# Substitutions in an antibody Fv against a Streptomyces DUF7848 protein

The starting design is an antibody Fv modelled across a strand, a loop and a helix of its target, a DUF7848 domain-containing protein from Streptomyces.

Target: MTRSVLRFVTHRIRQHPDTDVTFEAECLNCDWTATPSTDGAAVDLDCMRHTGRTEHGGFRRVCTSFALVERAE

Starting design: VH: EVQLVESGGGLVQPGGSLRLSCAASGFTFSEDHMSWVRQAPGKGLEWVSVIWETGSTRYADSVKGRFTISRHNSKNTLYLQMNSLRAEDTAVYYCARLYGYFDVWGQGTTVTVSS VL: DIVMTQSPSFLSASVGDRVTITCRASQGVNSKYFAWYQQKPGKAPKLLIYAASKLQSGVPSRFSGSGSGTEFTLTISSLQPEDFATYYCQQIYAGYDYTFGQGTKLEIK

In silico complex, binder last:
């Protein structure tokens, strides 16, 4: 009976160096969207102001990042 | 009435520096994101830089490291510090409010970089 | 980077004509972040259409926008003398530079 040997190839993941993390938000109650930004706090402030104007409290938030996976030995 | 008025353009030699200003009125400047957009003579529109209400910034690759966007919220003023100017920086520079899109524009100020 | 290519670059038309301008993106663009601008000679641009199809306040209803993905259109249903301008498409998304099309100059015949 032949024994199998499992081998693991180590990989590393990191933010792709030529990209930014980006933030978006859209209201769940109307067609309003926040200004997209690389600054998530700016997007959240826009959402809170939208709630102050409209009383709409629900938002779909999206954070997007791109990754680079490289083999490490 | 929402208004943006640019100033500070002029003639400058290559390698020189210039500081543009944009005076804002008729809205709560401190709560809005602001941008610079330029247009070379006879050419199309080119985005230059943005500053969010938080003070964080982003630049087009063509100006990164040479231009600095900044804001003074209590003076309702946006700035663009332009260093190491090149002939290709010759353009009309517009100040614009970013509210989802560039919804308000100034009339522009002209920068000419020439020997 | 996303390249925005407008067609035609120049357009000559008569008052009353239906005019269509096309913008093609080199990659898919979310229509929520797509806009059209109008610029008259010697003037600053002004926002015309946002979110691909929504009219900015004060824009006449003869203007309309449509499209998704890589192809967007601006339509003027009945051209008026004041519609002489250069029209720019734009995508606006923080992960890429905010890029404009090269422009379409509209002249009256």
């Amino acid at each position: 009976m032949t024994r199998s040997v499992l081998r693991f190839v180590t990989h590393r993941i990191r933010q792709h160096p030529d990209t930014d993390v980006t933030f978006e938000a859209e209201c769940l109650n109307c067609d309003w969207t926040a200004t997209p930004s690389t600054d998530g706090a700016a997007v959240d402030l826009d959402c809170m102001r939208h709630t102050g104007r409209t009383e709409h409290g629900g938002f779909r938030r999206v954070c997007t990042s791109f990754a680079l996976v490289e083999r490490a030995e | 009435e929402v208004q943006l008025v640019e100033s500070g353009g002029g003639l400058v030699q290559p390698g020189g520096s210039l500081r543009l200003s944009c005076a804002a009125s008729g809205f709560t400047f401190s709560e809005d994101h602001m941008s610079w957009v330029r247009q070379a003579p006879g050419k199309g529109l080119e985005w230059v830089s943005v500053i969010w209400e938080t003070g964080s910034t982003r630049y087009a690759d063509s100006v990164k490291g040479r231009f600095t966007i900044s804001r003074h919220n209590s003076k309702n003023t946006l700035y663009l510090q332009m260093n190491s100017l090149r002939a290709e920086d010759t353009a009309v520079y517009y100040c614009a409010r970013l509210y989802g899109y560039f919804d308000v524009w100034g009339q522009g100020t002209t920068v000419t970089v020439s020997s | 980077d996303i390249v925005m290519t407008q067609s035609p670059s120049f357009l000559s038309a008569s008052v009353g004509d239906r005019v269509t301008i096309t913008c093609r993106a080199s990659q898919g663009v979310n229509s929520k972040y797509f806009a059209w601008y109008q610029q008259k000679p010697g003037k600053a641009p002004k926002l015309l259409i946002y979110a691909a199809s929504k009219l900015q306040s004060g824009v006449p209803s003869r203007f309309s926008g449509s499209g998704s993905g890589t192809e967007f259109t601006l339509t003027i249903s009945s051209l008026q003398p004041e519609d002489f301008a250069t029209y720019y498409c734009q995508q606006i998304y923080a992960g890429y530079d905010y890029t404009f099309g090269q422009g379409t100059k509209l002249e009256i015949k």

Numbering is sequential along each chain. Heavy-chain CDR-H1 and CDR-H2 meet the target helix around Ala42 and Arg49, CDR-H3 reaches the loop at Thr35, and the light chain covers the strand's Glu24 and Glu26.

All structures and binding effects here are computed predictions, not measurements. Each round is compared with the reference, the best design so far, and only gains are carried forward.

## Round 1: tyrosine in place of heavy-chain Trp52, glutamine in place of heavy-chain Leu98

The predicted effect is negative. In the reference, CDR-H2's Trp52 hydrogen-bonds to target Ser37 and rests against Ala42, while CDR-H3's Leu98 contacts target Thr35. The variant cannot be placed reliably, so its contacts are unknown.

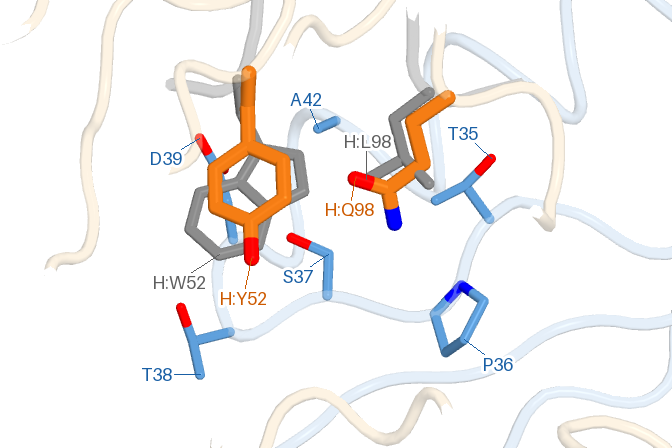
Heavy-chain Tyr52 and Gln98 near target Thr35, Ser37 and Ala42, with old side chains gray, new ones orange and target residues blue. Here and below, any dashes link polar atoms that lie close in one sampled model; the text goes by what most predictions agree on, which may be fewer bonds.

## Round 2: isoleucine in place of heavy-chain Glu53, glycine in place of light-chain Tyr96

A predicted gain makes this the reference. CDR-H2's Glu53 pairs with target Arg49 but sits near negatively charged Asp46. Isoleucine gives up the salt bridge and keeps the packing against target Leu45, plausibly relieving repulsion. CDR-L3 position 96 has no steady contact either way, though glycine may help indirectly.

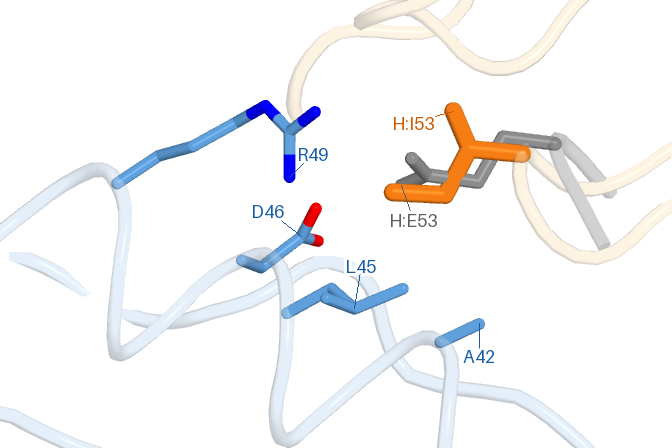
Isoleucine in place of heavy-chain Glu53, near target Leu45, Asp46 and Arg49.

## Round 3: glutamate in place of heavy-chain Asp32, glutamine in place of light-chain Tyr98

The predicted effect is positive, and both substitutions stay. In CDR-H1, the longer glutamate forms a salt bridge to target Arg49 that aspartate lacks. Light-chain position 98 loses a faint contact, while nearby Ala94 and Gly95 gain backbone hydrogen bonds to target Ser37 and Thr38. Either substitution could be responsible.

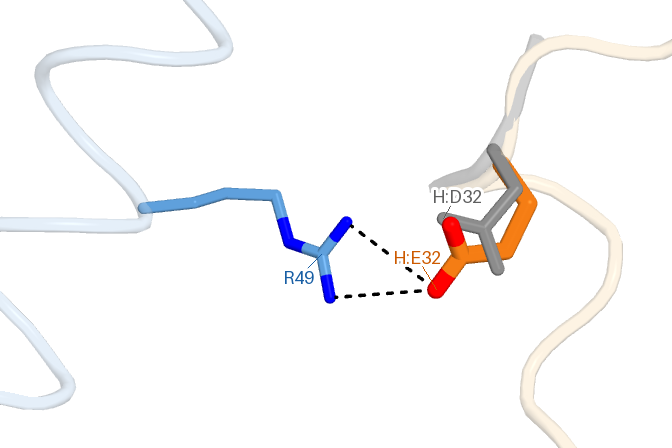
Glutamate in place of heavy-chain Asp32, beside target Arg49.

## Round 4: proline in place of heavy-chain Ile53, serine in place of light-chain Lys32

This pair brings a predicted loss. Proline only grazes target Leu45, and serine in CDR-L1 loses lysine's salt bridge to target Glu26. Lost hydrophobic cover and lost charge pairing may both matter.

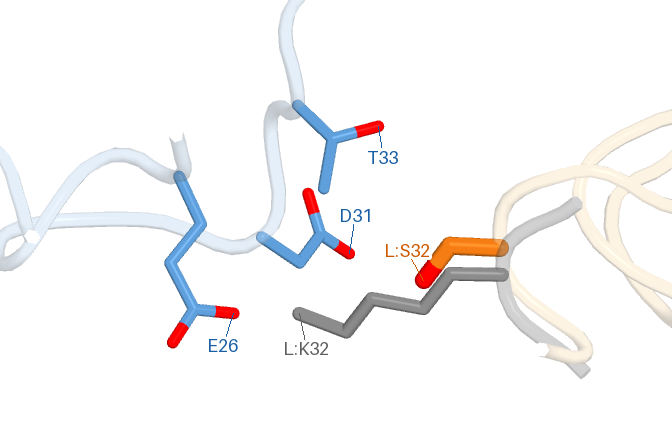
Serine in place of light-chain Lys32, near target Glu26 and Thr33.

## Round 5: lysine in place of heavy-chain Arg58, glutamate in place of heavy-chain Tyr99

The predicted effect is about neutral, so the reference stands. Lysine preserves the salt bridge to target Asp20. In CDR-H3, glutamate trades hydrogen bonds with target Trp32 and Arg53 for a salt bridge to Arg49, perhaps an even exchange.

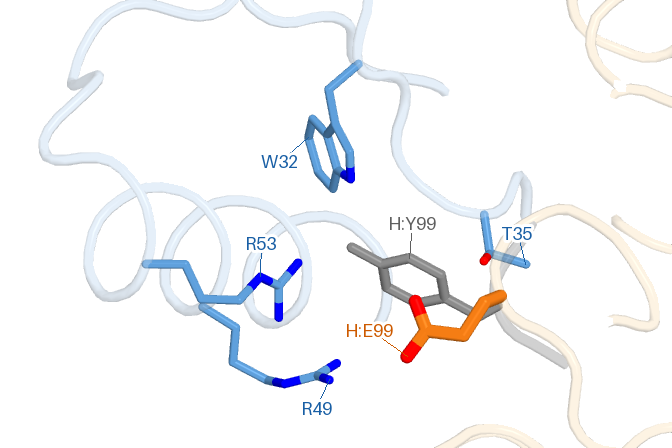
Glutamate in place of heavy-chain Tyr99, near target Trp32, Arg49 and Arg53.

## Round 6: aspartate in place of heavy-chain Tyr99, leucine in place of heavy-chain Gly100

The result is a predicted gain and a new reference. Leucine keeps the backbone hydrogen bond to target Thr35 and adds packing against Thr33, which light-chain Tyr33 now also contacts. Aspartate gives up tyrosine's hydrogen bonds. The added packing may outweigh them, though neither substitution is tested alone.

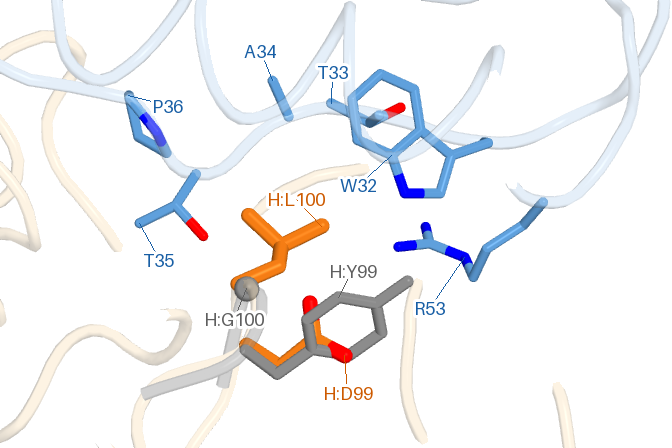
Heavy-chain Asp99 and Leu100 near target Thr33, Thr35 and Arg53.

## Round 7: phenylalanine in place of light-chain Tyr33, serine in place of light-chain Ile92

A large predicted loss follows. Phenylalanine retains the ring's packing but lacks the hydroxyl that bonds to target Glu24. Small, polar serine loses isoleucine's contact with target Pro36, probably leaving that nonpolar ring less covered.

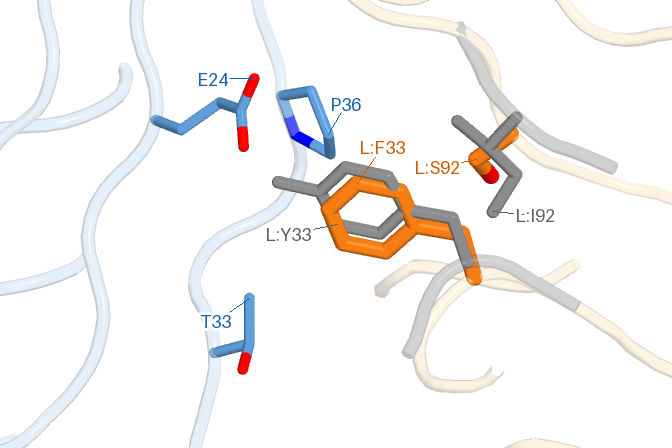
Light-chain Phe33 and Ser92 near target Glu24, Thr33 and Pro36.

## Round 8: arginine in place of heavy-chain Glu31, leucine in place of light-chain Gly95

Here the predicted effect is negative. Arginine turns a salt bridge with target Arg49 into a meeting of like charges. CDR-L3 also loses its backbone hydrogen bonds to target Ser37 and Thr38, perhaps because they need a conformation that glycine allows.

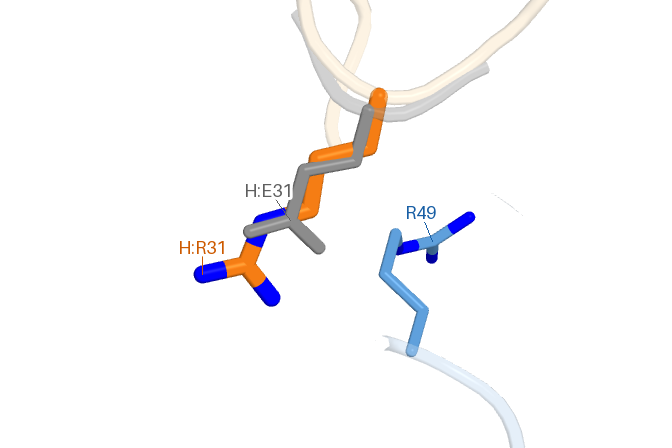
Arginine in place of heavy-chain Glu31, beside target Arg49.

## Round 9: glycine in place of heavy-chain Ser56, lysine in place of light-chain Gly96

These give a predicted loss. Removing serine's hydroxyl from CDR-H2 removes its hydrogen bond to target Asp39. Lysine finds no steady partner, and CDR-L3's backbone bonds to target Ser37 and Thr38 disappear.

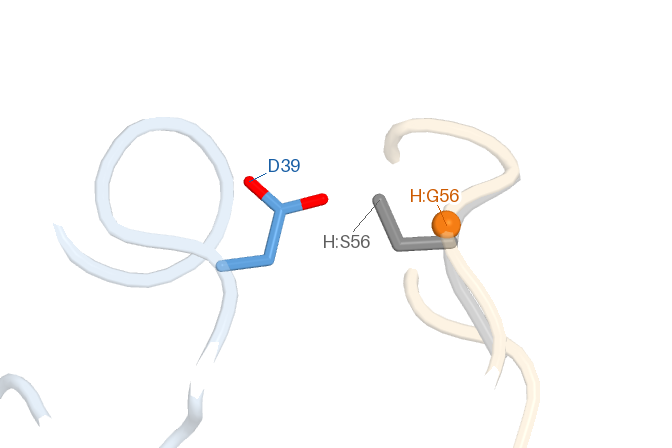
Glycine in place of heavy-chain Ser56, beside target Asp39.

## Round 10: phenylalanine in place of heavy-chain Ile53, isoleucine in place of heavy-chain Thr54

The outcome is a predicted loss. Phenylalanine still meets target Leu45, but isoleucine cannot supply threonine's hydrogen bond to target Asp39. Heavy-chain Glu32 also loses its salt bridge, suggesting that the added bulk disturbs neighboring CDR-H1.

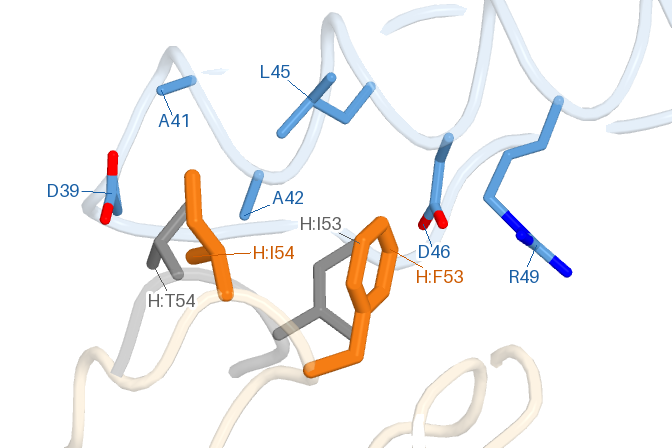
Heavy-chain Phe53 and Ile54 near target Asp39, Ala42 and Leu45.

## Round 11: glycine in place of heavy-chain Trp52, threonine in place of light-chain Lys32

The predicted effect is strongly negative. The substitutions remove the ring lying against target Ser37 and Ala42 and the charge paired with target Glu26. No dependable binding arrangement emerges, so the cause remains uncertain.

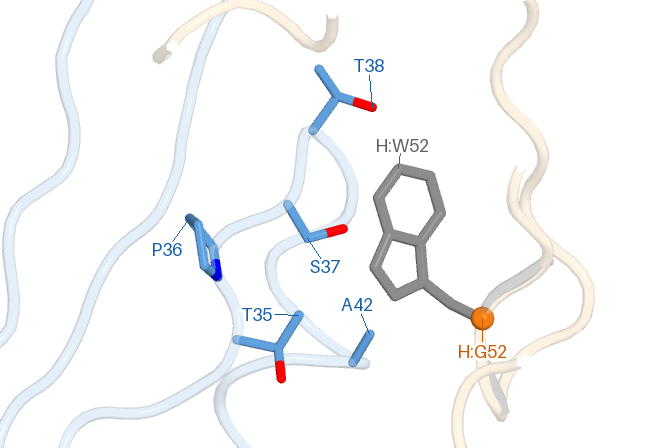
Glycine in place of heavy-chain Trp52, overlaid on the reference pose near target Ser37 and Ala42.

## Round 12: prolines in place of light-chain Tyr33 and Gly96

The predicted loss is large. Position 33 loses its hold on target Glu24, Thr33 and Pro36, while position 96 merely brushes target Asp20. Light-chain Lys32 switches from target Glu26 to Glu24, hinting that rigid prolines rearrange the loops.

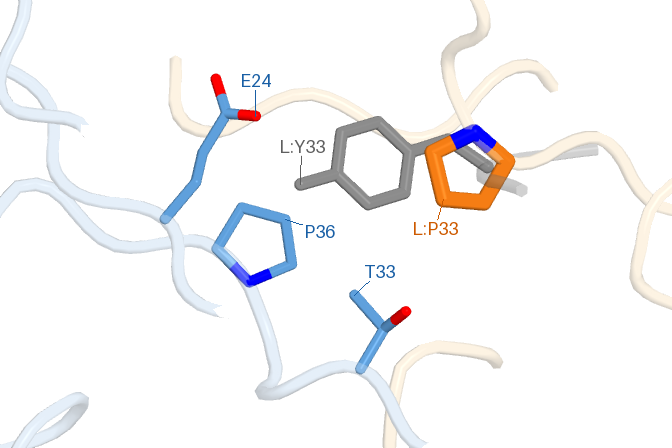
Proline in place of light-chain Tyr33, near target Glu24, Thr33 and Pro36.

## Round 13: arginine in place of heavy-chain Ser56, tryptophan in place of light-chain Tyr33

Together they produce a predicted loss. Arginine gains a salt bridge to target Asp39, but tryptophan loses the hydrogen bond to target Glu24 and the packing against Thr33. A larger ring seems a poor replacement for tyrosine's well-placed hydroxyl.

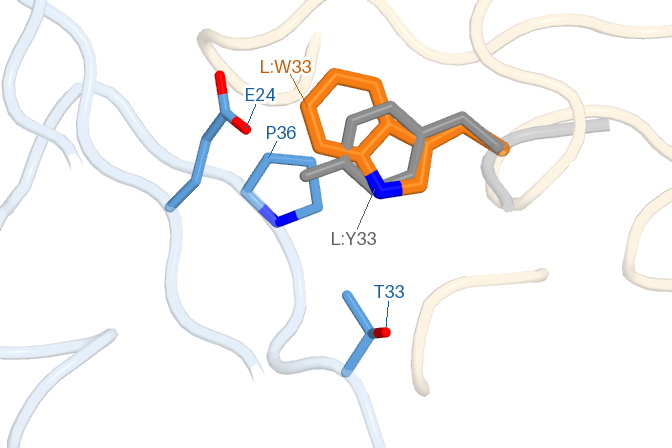
Tryptophan in place of light-chain Tyr33, near target Glu24, Thr33 and Pro36.

## Round 14: valine in place of heavy-chain Thr54, aspartate in place of light-chain Gly96

This is a large predicted loss. Valine resembles threonine in shape but cannot hydrogen-bond to target Asp39, and aspartate makes no lasting contact. Heavy-chain Glu31 and Glu32 also lose their salt bridges to target Arg49, which the local changes do not readily explain.

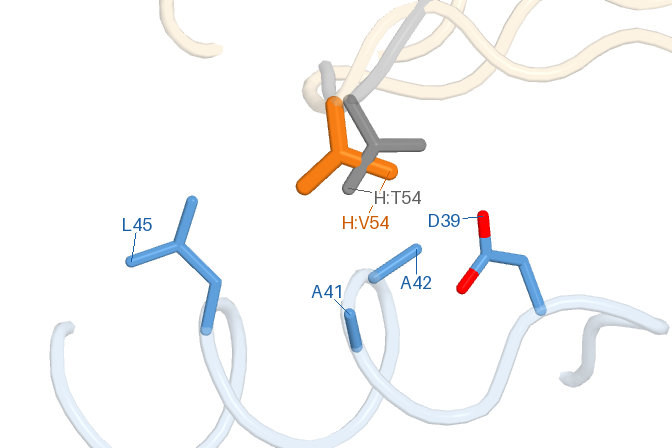
Valine in place of heavy-chain Thr54, near target Asp39, Ala41 and Ala42.

## Round 15: tyrosine in place of heavy-chain Trp52, arginine in place of heavy-chain Leu100

The pair's predicted effect is negative. Arginine adds contacts along target Thr33 to Thr35, while tyrosine keeps tryptophan's packing but loses its hydrogen bond to target Ser37. That loss, or the cost of partly burying a charge, may outweigh the additions.

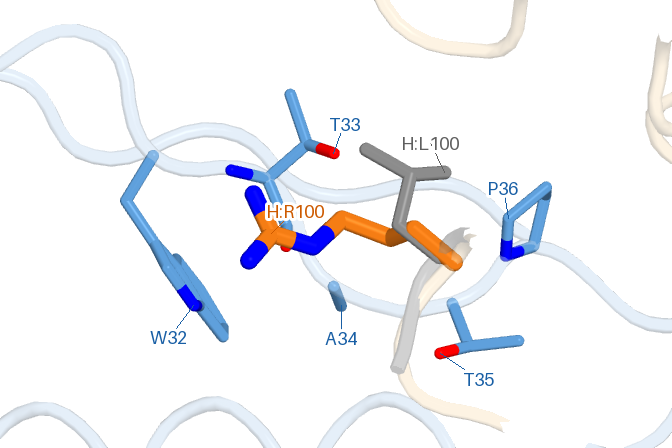
Arginine in place of heavy-chain Leu100, near target Thr33, Ala34 and Thr35.

## Round 16: isoleucine in place of heavy-chain Glu31, proline in place of heavy-chain Trp52

A large predicted loss results. Isoleucine keeps the backbone bond to target Arg49 but forfeits the salt bridge. Proline scarcely reaches target Ser37 and Ala42, and heavy-chain Thr54 loses its packing, suggesting that tryptophan helps seat CDR-H2.

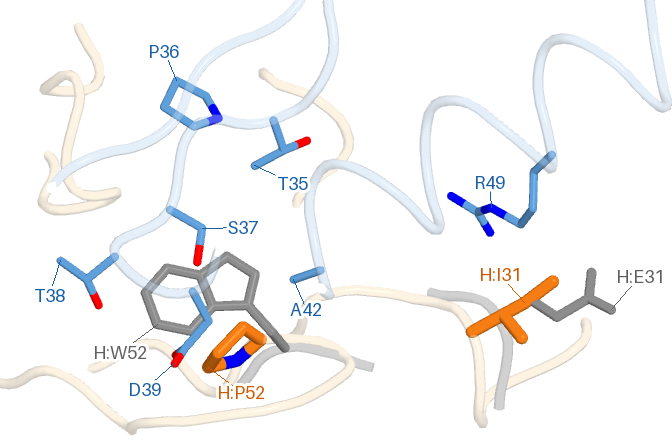
Heavy-chain Ile31 and Pro52 near target Ser37, Ala42 and Arg49.

## Round 17: methionine in place of heavy-chain His33, glutamate in place of heavy-chain Ser56

The predicted effect is sharply negative. Methionine cannot reproduce histidine's hydrogen bond to target Asp46, and glutamate would bring like charge toward target Asp39. Both explanations are tentative because the variant's placement is unreliable.

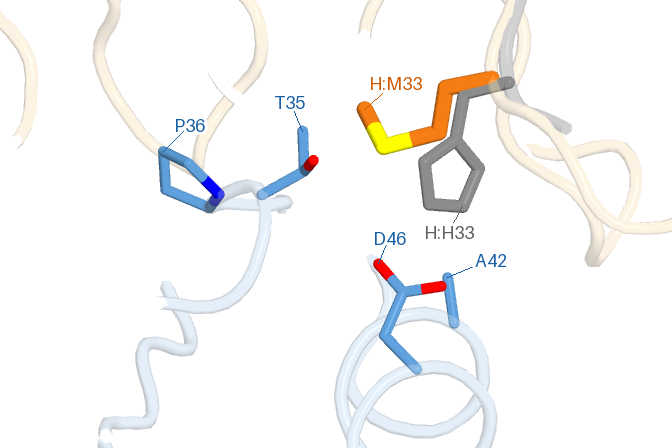
Methionine in place of heavy-chain His33, overlaid on the reference pose near target Thr35 and Asp46.

## The final design

The best design is the reference from round 6, a large predicted gain over the start with a confidently modelled interface. It carries heavy-chain Glu32, Ile53, Asp99 and Leu100, and light-chain Gly96 and Gln98.

Final design: VH: EVQLVESGGGLVQPGGSLRLSCAASGFTFSEEHMSWVRQAPGKGLEWVSVIWITGSTRYADSVKGRFTISRHNSKNTLYLQMNSLRAEDTAVYYCARLDLYFDVWGQGTTVTVSS VL: DIVMTQSPSFLSASVGDRVTITCRASQGVNSKYFAWYQQKPGKAPKLLIYAASKLQSGVPSRFSGSGSGTEFTLTISSLQPEDFATYYCQQIYAGGDQTFGQGTKLEIK

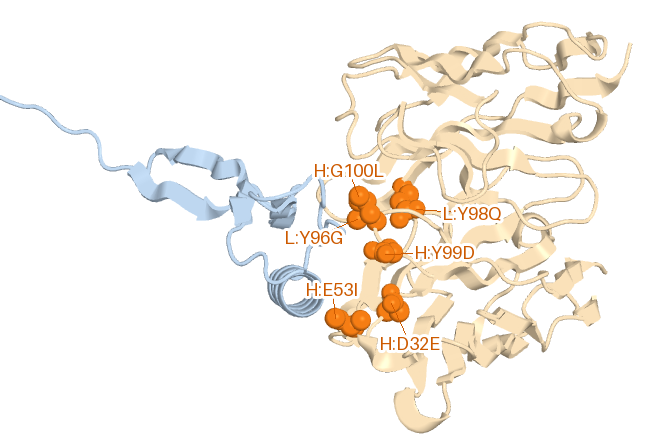
The final complex, with the target pale blue, the binder pale orange and substituted side chains as orange spheres.

## What this target wants

Because substitutions come in pairs, preferences at single positions are inferences. Along the target helix, the predictions favor heavy-chain glutamates at 31 and 32 facing Arg49, histidine at 33 bonding to Asp46, and hydrophobic isoleucine at 53 against Leu45.

At the target loop, they favor heavy-chain tryptophan at 52 for Ser37, small hydroxyl side chains at 54 and 56 for Asp39, and leucine at 100 against Thr33. Favored light-chain residues are lysine at 32 for target Glu26, tyrosine at 33 for target Glu24, isoleucine at 92 against target Pro36, and glycines at 95 and 96, where the backbones approach.

The predictions argue against placing like charges beside target Arg49 or Asp46, removing the hydroxyls that meet target Glu24 and Asp39, putting proline into these contact loops, or replacing heavy-chain Trp52.